The target is a CENP-V/GFA domain-containing protein from Sphingomonadaceae.

Target sequence: MAHWEGSCHCGSVTMRYDSDLPLTLRACQCSFCRKHGSTNASDPDGQLAIRSDLTLLRYRFGLGITDFLICPNCGVYVAAVMEGEKGLIGTANMNCFDVGSVEVSPIDYAGENAGDRTSRREDHWTPTTLVEA

Starting nanobody, numbered sequentially along the chain: QVQLVESGGGLVQAGGSLRLSCAASGFTISTYMMWWYRQAPGKEREWVAAITSSGSSAWYADSVKGRFTISRDNAKNTVYLQMNSLKPEDTAVYYCNVLIIIRKYKAEDYWGQGTQVTVSA

In silico complex, binder last:
Amino acid sequence: MAHWEGSCHCGSVTMRYDSDLPLTLRACQCSFCRKHGSTNASDPDGQLAIRSDLTLLRYRFGLGITDFLICPNCGVYVAAVMEGEKGLIGTANMNCFDVGSVEVSPIDYAGENAGDRTSRREDHWTPTTLVEA
Amino acid sequence: QVQLVESGGGLVQAGGSLRLSCAASGFTISTYMMWWYRQAPGKEREWVAAITSSGSSAWYADSVKGRFTISRDNAKNTVYLQMNSLKPEDTAVYYCNVLIIIRKYKAEDYWGQGTQVTVSA
């Protein structure tokens, strides 16, 4: 299984993403993601580990089902997480990773209700472990 | 069993240097990030340094930046902390650490027993 390592700018938050899928990136077009210029990858059969030596800032908006995780020291948005059926699921901001040249596809989920969003994420987001101070 | 064993600590005068080693067994460090932490008496454990699995990138707490260097030798399954220009405030027990995903939805921290560094004025 291939792996990628990522971090916020100061190193207080670090991540590992394991996947056998070819790496492709999504650029969510919602206002939050556009303001960050973020890109995301996920794999429902992969693994995402997030480690923070600080208490993360957790931003919520819209449907209120998602924590957008931000380093409290350097301000970098590192990942989004939510509770899934079997445990925490997430998607990392791949701008925090050294991924080289990879195709990025714009994606727009406007109008999606909470049930449809949860079902889609269960099918696509990554099993996640969060270890936080 | 995953084990981390730190060594190389001791008593040193301010301005001196020490090199700590962390020998890992029960897993191969080559695909894992590795960390150093320290804990002074009466204080909470604090992060010191981190290094990527390949050694391509490293990060440091501000209090040690420019004085300490984390490195690794994946062939020897060992991580190092070179500590230069030591100060009395560097006095602490130094621990190495790894986070291992043990199954879907679960990762565990592993810690060594630590090595004492004492810096006299």

All structures and changes in binding described here come from computation, not from measurement.

## Arg103 to His

Binder Arg103, in CDR3, only grazes target Gln47. Changing it to His is predicted to impair binding. His103 is equally peripheral, and binder Lys104 adds packing against target Asp45, so the contacts do not explain the decline.

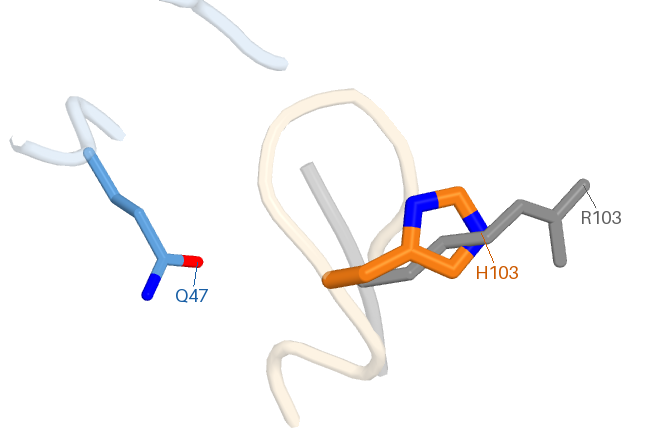
Arg103 to His near target Gln47, with the old side chain gray, the new one orange and target residues blue. Dashes in these pictures mark polar contacts in a single prediction; the description keeps to bonds found in a majority of the models.

## Thr31 to Ile with Arg103 to Glu

Here Thr31 to Ile and Arg103 to Glu are examined together. Thr31, in CDR1, packs against target His3 and makes a backbone hydrogen bond to target Arg16, while Arg103 brushes target Gln47. Predicted binding is enhanced, and both substitutions are carried forward. The contacts stay the same, leaving the source of the gain unclear.

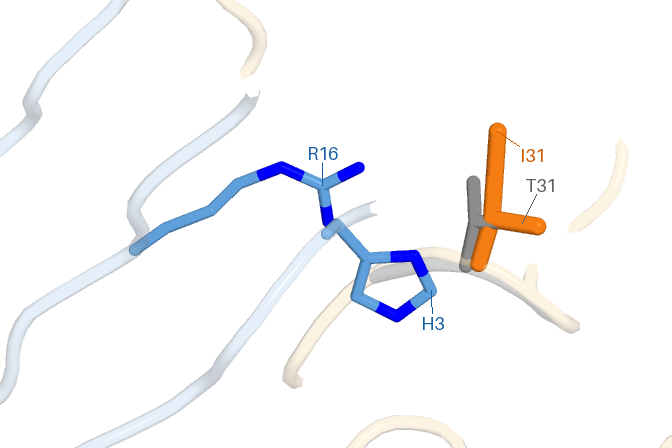
Thr31 to Ile beside target His3 and Arg16.

## Trp59 to Asn

Binder Trp59, in CDR2, lies against target Ser7 and Gly11 and hydrogen-bonds to Ser7. The Asn variant is expected to bind far more weakly than the best design so far. No reliable pose emerges. A small amide likely cannot replace the broad indole ring over these small target residues.

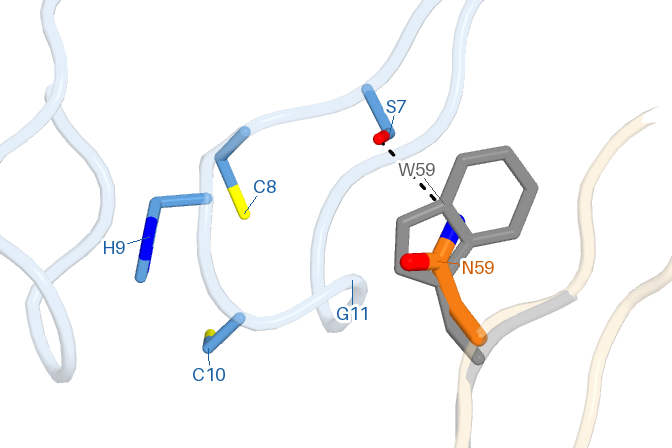
Trp59 to Asn beside target residues Ser7 through Gly11.

## Ser53 to Ile

Binder Ser53, in CDR2, hydrogen-bonds to target His3 and Glu5, and also bonds to Glu5 through the backbone. It seems from the prediction that Ile here is highly unfavorable to binding. The complex cannot be modelled with confidence. Ile lacks the hydroxyl, and its branched bulk may crowd this polar site.

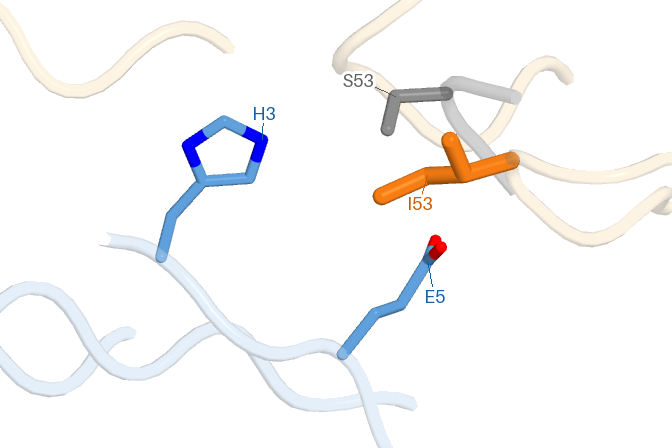
Ser53 to Ile beside target His3 and Glu5.

## Trp35 to Gln

Binder Trp35 rests against target Arg51. The Gln variant is predicted to be strongly affinity-lowering. Gln35 hardly reaches target Thr14 and Arg51, and binder Asn97 loses its hydrogen bond to Arg51, although binder Tyr32 gains contact with target Arg16. The aromatic face probably helps hold the Arg51 side chain in place.

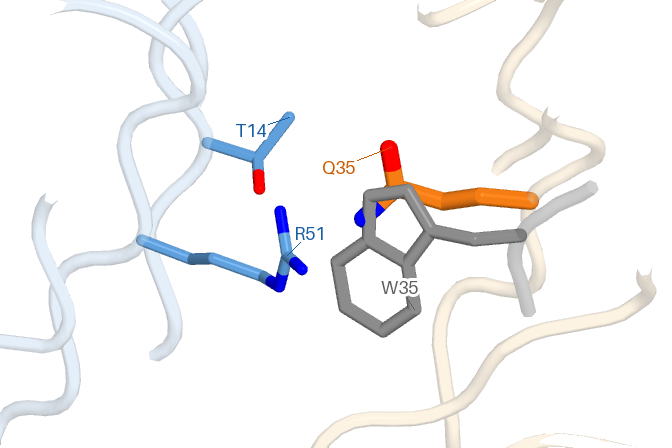
Trp35 to Gln near target Thr14 and Arg51.

## Ile31 to Thr with Lys106 to Tyr

Binder Ile31 contacts target His3 and Arg16, and binder Lys106, in CDR3, makes a backbone hydrogen bond to target Thr129. Ile31 to Thr with Lys106 to Tyr makes essentially no difference to predicted binding, and neither is kept. These contacts all persist, and binder Lys104 gains packing against target Asp45. Backbone bonds often tolerate different side chains, though opposing effects could also cancel here.

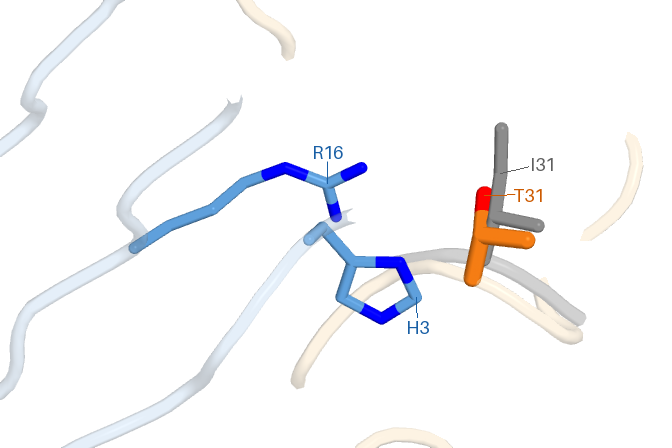
Ile31 to Thr beside target His3 and Arg16.

## Ser53 to Lys

Here Ser53 to Lys is examined, at the binder position that hydrogen-bonds to target His3 and Glu5. Predicted binding is greatly diminished, and no dependable pose is found. Although Lys could in principle pair with Glu5, it fares as poorly as Ile, suggesting that the site needs a short hydrogen-bonding side chain.

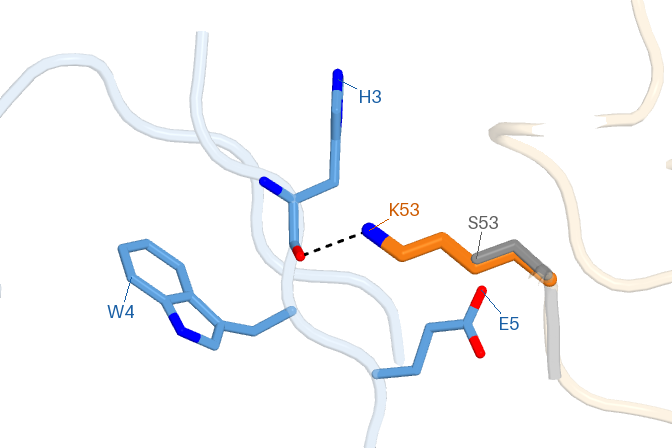
Ser53 to Lys beside target His3, Trp4 and Glu5.

## Thr52 to Ser with Ile101 to Tyr

Binder Thr52, in CDR2, packs against target Glu5, and Ile101, in CDR3, against target Gln47 and Ala49. The variant with Thr52 to Ser and Ile101 to Tyr is expected to bind much more weakly than the best design so far. Ser52 nearly loses Glu5, Tyr101 keeps both partners, and binder Lys104 gains a hydrogen bond to the backbone of target Pro44. The missing methyl, the bulkier ring or both could be responsible.

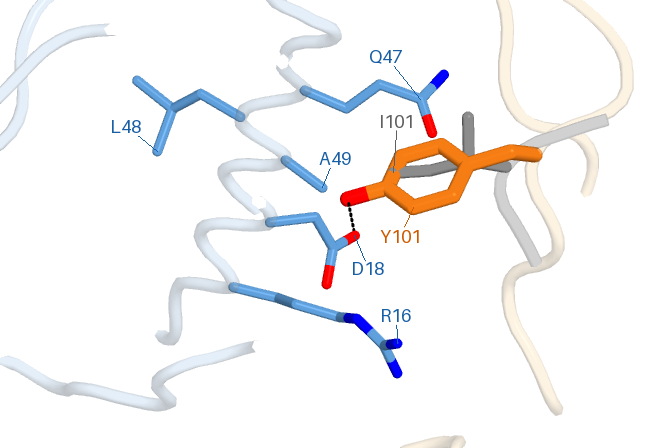
Ile101 to Tyr near target Arg16, Gln47 and Ala49.

## Tyr105 to Gly

Binder Tyr105, in CDR3, covers target Lys86, Gly87, Leu88 and Pro127. It seems that Gly here is very unfavorable to modelled binding. Gly105 makes only a backbone hydrogen bond to target Thr129, while binder Lys104 picks up target Asp45. These additions apparently cannot offset the lost ring packing, and Gly may also loosen the loop.

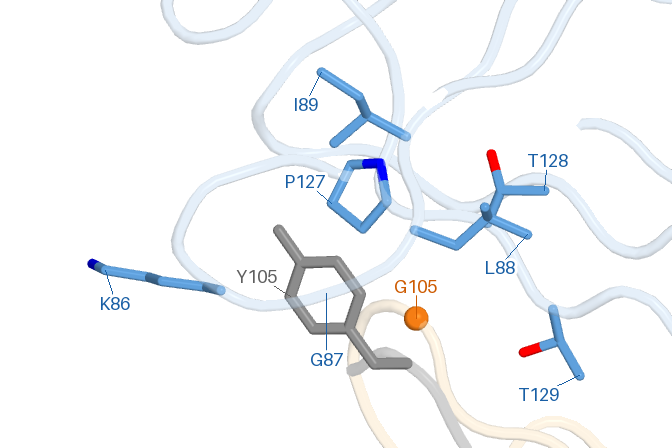
Tyr105 to Gly near target Lys86, Gly87, Leu88, Pro127 and Thr129.

## Trp35 to Ser with Lys104 to Met

Binder Trp35 lies against target Arg51, and Lys104 against target Pro127. The variant combining Trp35 to Ser and Lys104 to Met is predicted to be sharply affinity-lowering. Ser35 has no stable target contact, Met104 retains Pro127, and binder Met33 trades packing against target Glu5 for a backbone hydrogen bond. The Gln35 result makes loss of the indole a likely cause, but Met104 may contribute.

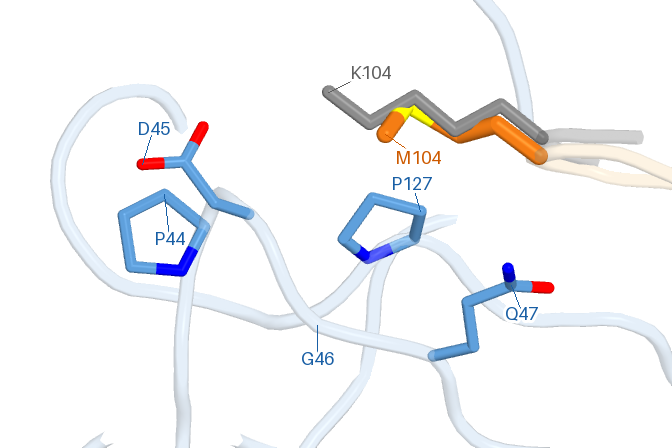
Lys104 to Met near target Asp45, Gln47 and Pro127.

## Asp109 to Ile

Binder Asp109, in CDR3, forms a salt bridge with target Arg51. Changing it to Ile is predicted to improve binding, and the substitution is carried forward. Ile109 packs against Arg51 and target Val131, although binder Tyr37 stops packing against Arg51 and binder Trp47 leaves target Gly11. Burying nonpolar surface may be worth more here than a salt bridge, whose charged partners must shed water.

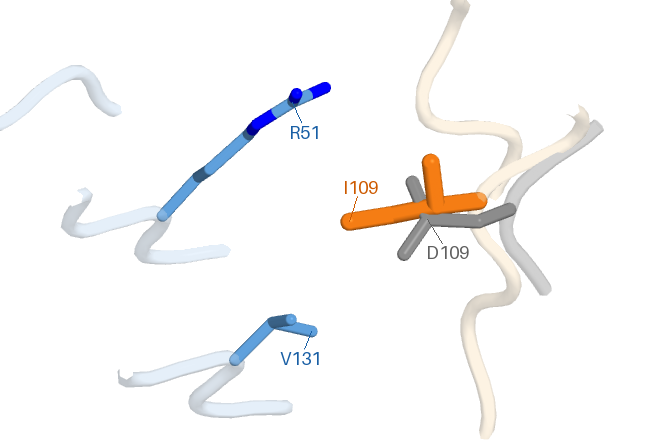
Asp109 to Ile beside target Arg51 and Val131.

## Tyr105 to Trp

Here Tyr105 to Trp is examined, where the binder meets target Lys86, Gly87, Leu88 and Pro127. Predicted binding is enhanced, and Trp105 is retained. It packs against Lys86, Gly87 and Pro127 and hydrogen-bonds to the Leu88 backbone. Binder Tyr32 and Ile101 now reach target Arg16, and Lys104 gains a backbone bond to target Gln47, while binder Trp47 loses target Asp53. The indole likely suits this site by combining a broad face with a hydrogen-bond donor.

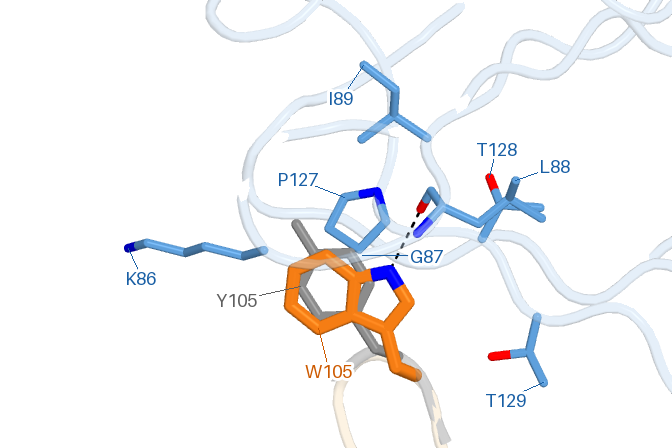
Tyr105 to Trp beside target Lys86, Gly87, Leu88 and Pro127.

## Met33 to Leu

Binder Met33, in CDR1, spans target Glu5 and Thr14. The Leu variant is predicted to show weaker binding than the best design so far. Leu33 keeps only Thr14. Binder Tyr37 also loses its hydrogen bond to target Arg51 and its contact with target Ala133, and binder Leu99 leaves target Val131. The longer, unbranched Met may be needed to reach both partners.

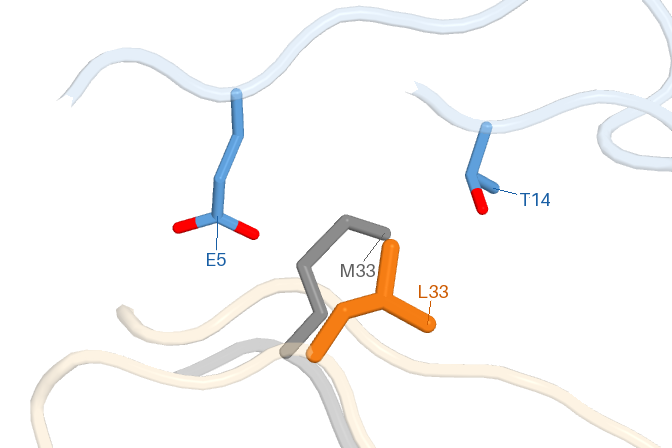
Met33 to Leu near target Glu5 and Thr14.

## Val98 to Glu

Binder Val98, in CDR3, makes marginal contact with target Arg51. It seems that Glu here is unfavorable to predicted binding. Glu98 remains just as marginal and forms no salt bridge. The contacts offer no explanation, though Val may better support the base of the loop.

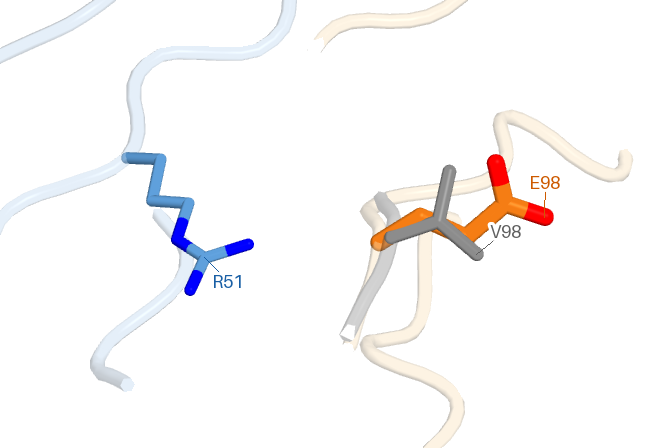
Val98 to Glu near target Arg51.

## Asn97 to Tyr

Binder Asn97, at the start of CDR3, hydrogen-bonds to target Arg51. The Tyr variant is computed to be severely affinity-lowering. Tyr97 packs against Arg51 without that bond. Binder Trp35 loses target Thr14 and Tyr37 loses packing against target Asp53 and Ala133, although Trp47 regains Asp53. The large ring probably displaces its neighbors.

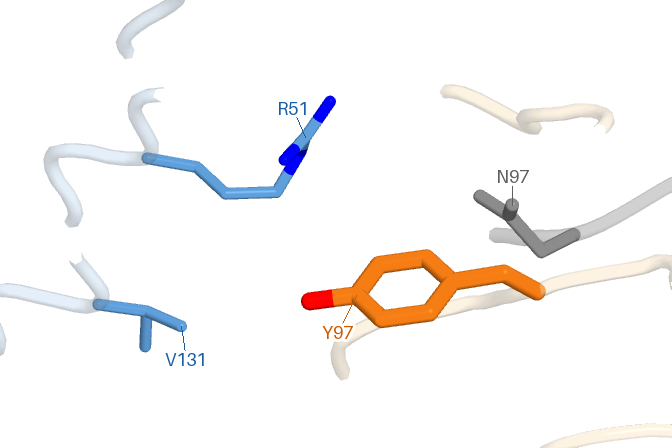
Asn97 to Tyr near target Arg51 and Val131.

## Glu103 to Asn

Binder Glu103 only skims target Gln47. Changing it to Asn is predicted to impair binding. Asn103 is similarly peripheral, but binder Tyr32 and Ile101 lose target Arg16 and Tyr37 loses target Ala133. Binder Trp105 gains target Ile89, and Lys106 a backbone bond to target Thr129. Position 103 may act indirectly, through loop shape or charge.

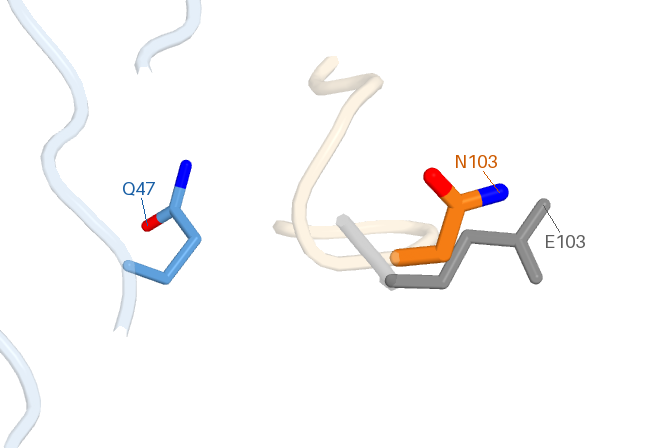
Glu103 to Asn near target Gln47.

## The resulting design

The best design overall carries Thr31 to Ile, Arg103 to Glu, Tyr105 to Trp and Asp109 to Ile. It has a confidently modelled interface and is predicted to bind far better than the starting nanobody.

Final sequence: QVQLVESGGGLVQAGGSLRLSCAASGFTISIYMMWWYRQAPGKEREWVAAITSSGSSAWYADSVKGRFTISRDNAKNTVYLQMNSLKPEDTAVYYCNVLIIIEKWKAEIYWGQGTQVTVSA

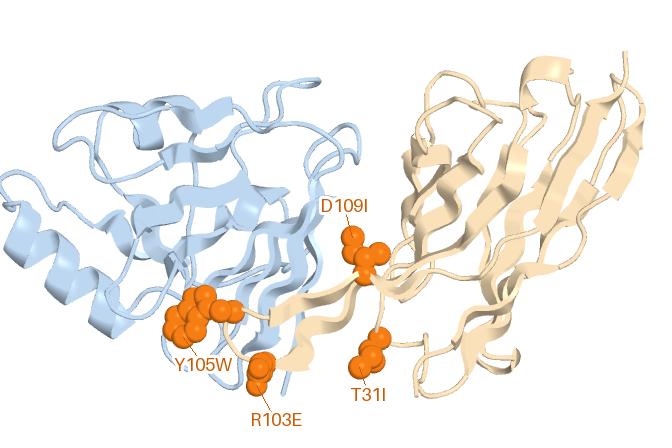
The final complex, with the target pale blue, the binder pale orange and the side chains that differ from the start as orange spheres.

## What the predictions favor

Around target Arg51, the predictions favor aromatic packing from binder Trp35, hydrogen bonds from Tyr37 and the compact Asn97, and nonpolar contact from Leu99 and Ile109, which also cover target Val131. Along target residues 3 to 14, they favor a small hydroxyl at binder position 53, a flexible Met at 33 and a broad Trp at 59. The patch formed by target Lys86, Gly87, Leu88 and Pro127 suits a large aromatic at binder position 105, with Trp ahead of Tyr.

The modelled results argue against shrinking the aromatics at binder positions 35, 59 and 105, enlarging Ser53 or Asn97, or changing Thr52 and Ile101 together to Ser and Tyr. Binder Val98 and Glu103 are worth keeping despite their slight contact. Opposite charge alone is a poor guide, since Lys53 and Glu98 both lower predicted binding, while Ile outperforms the salt-bridging Asp at 109.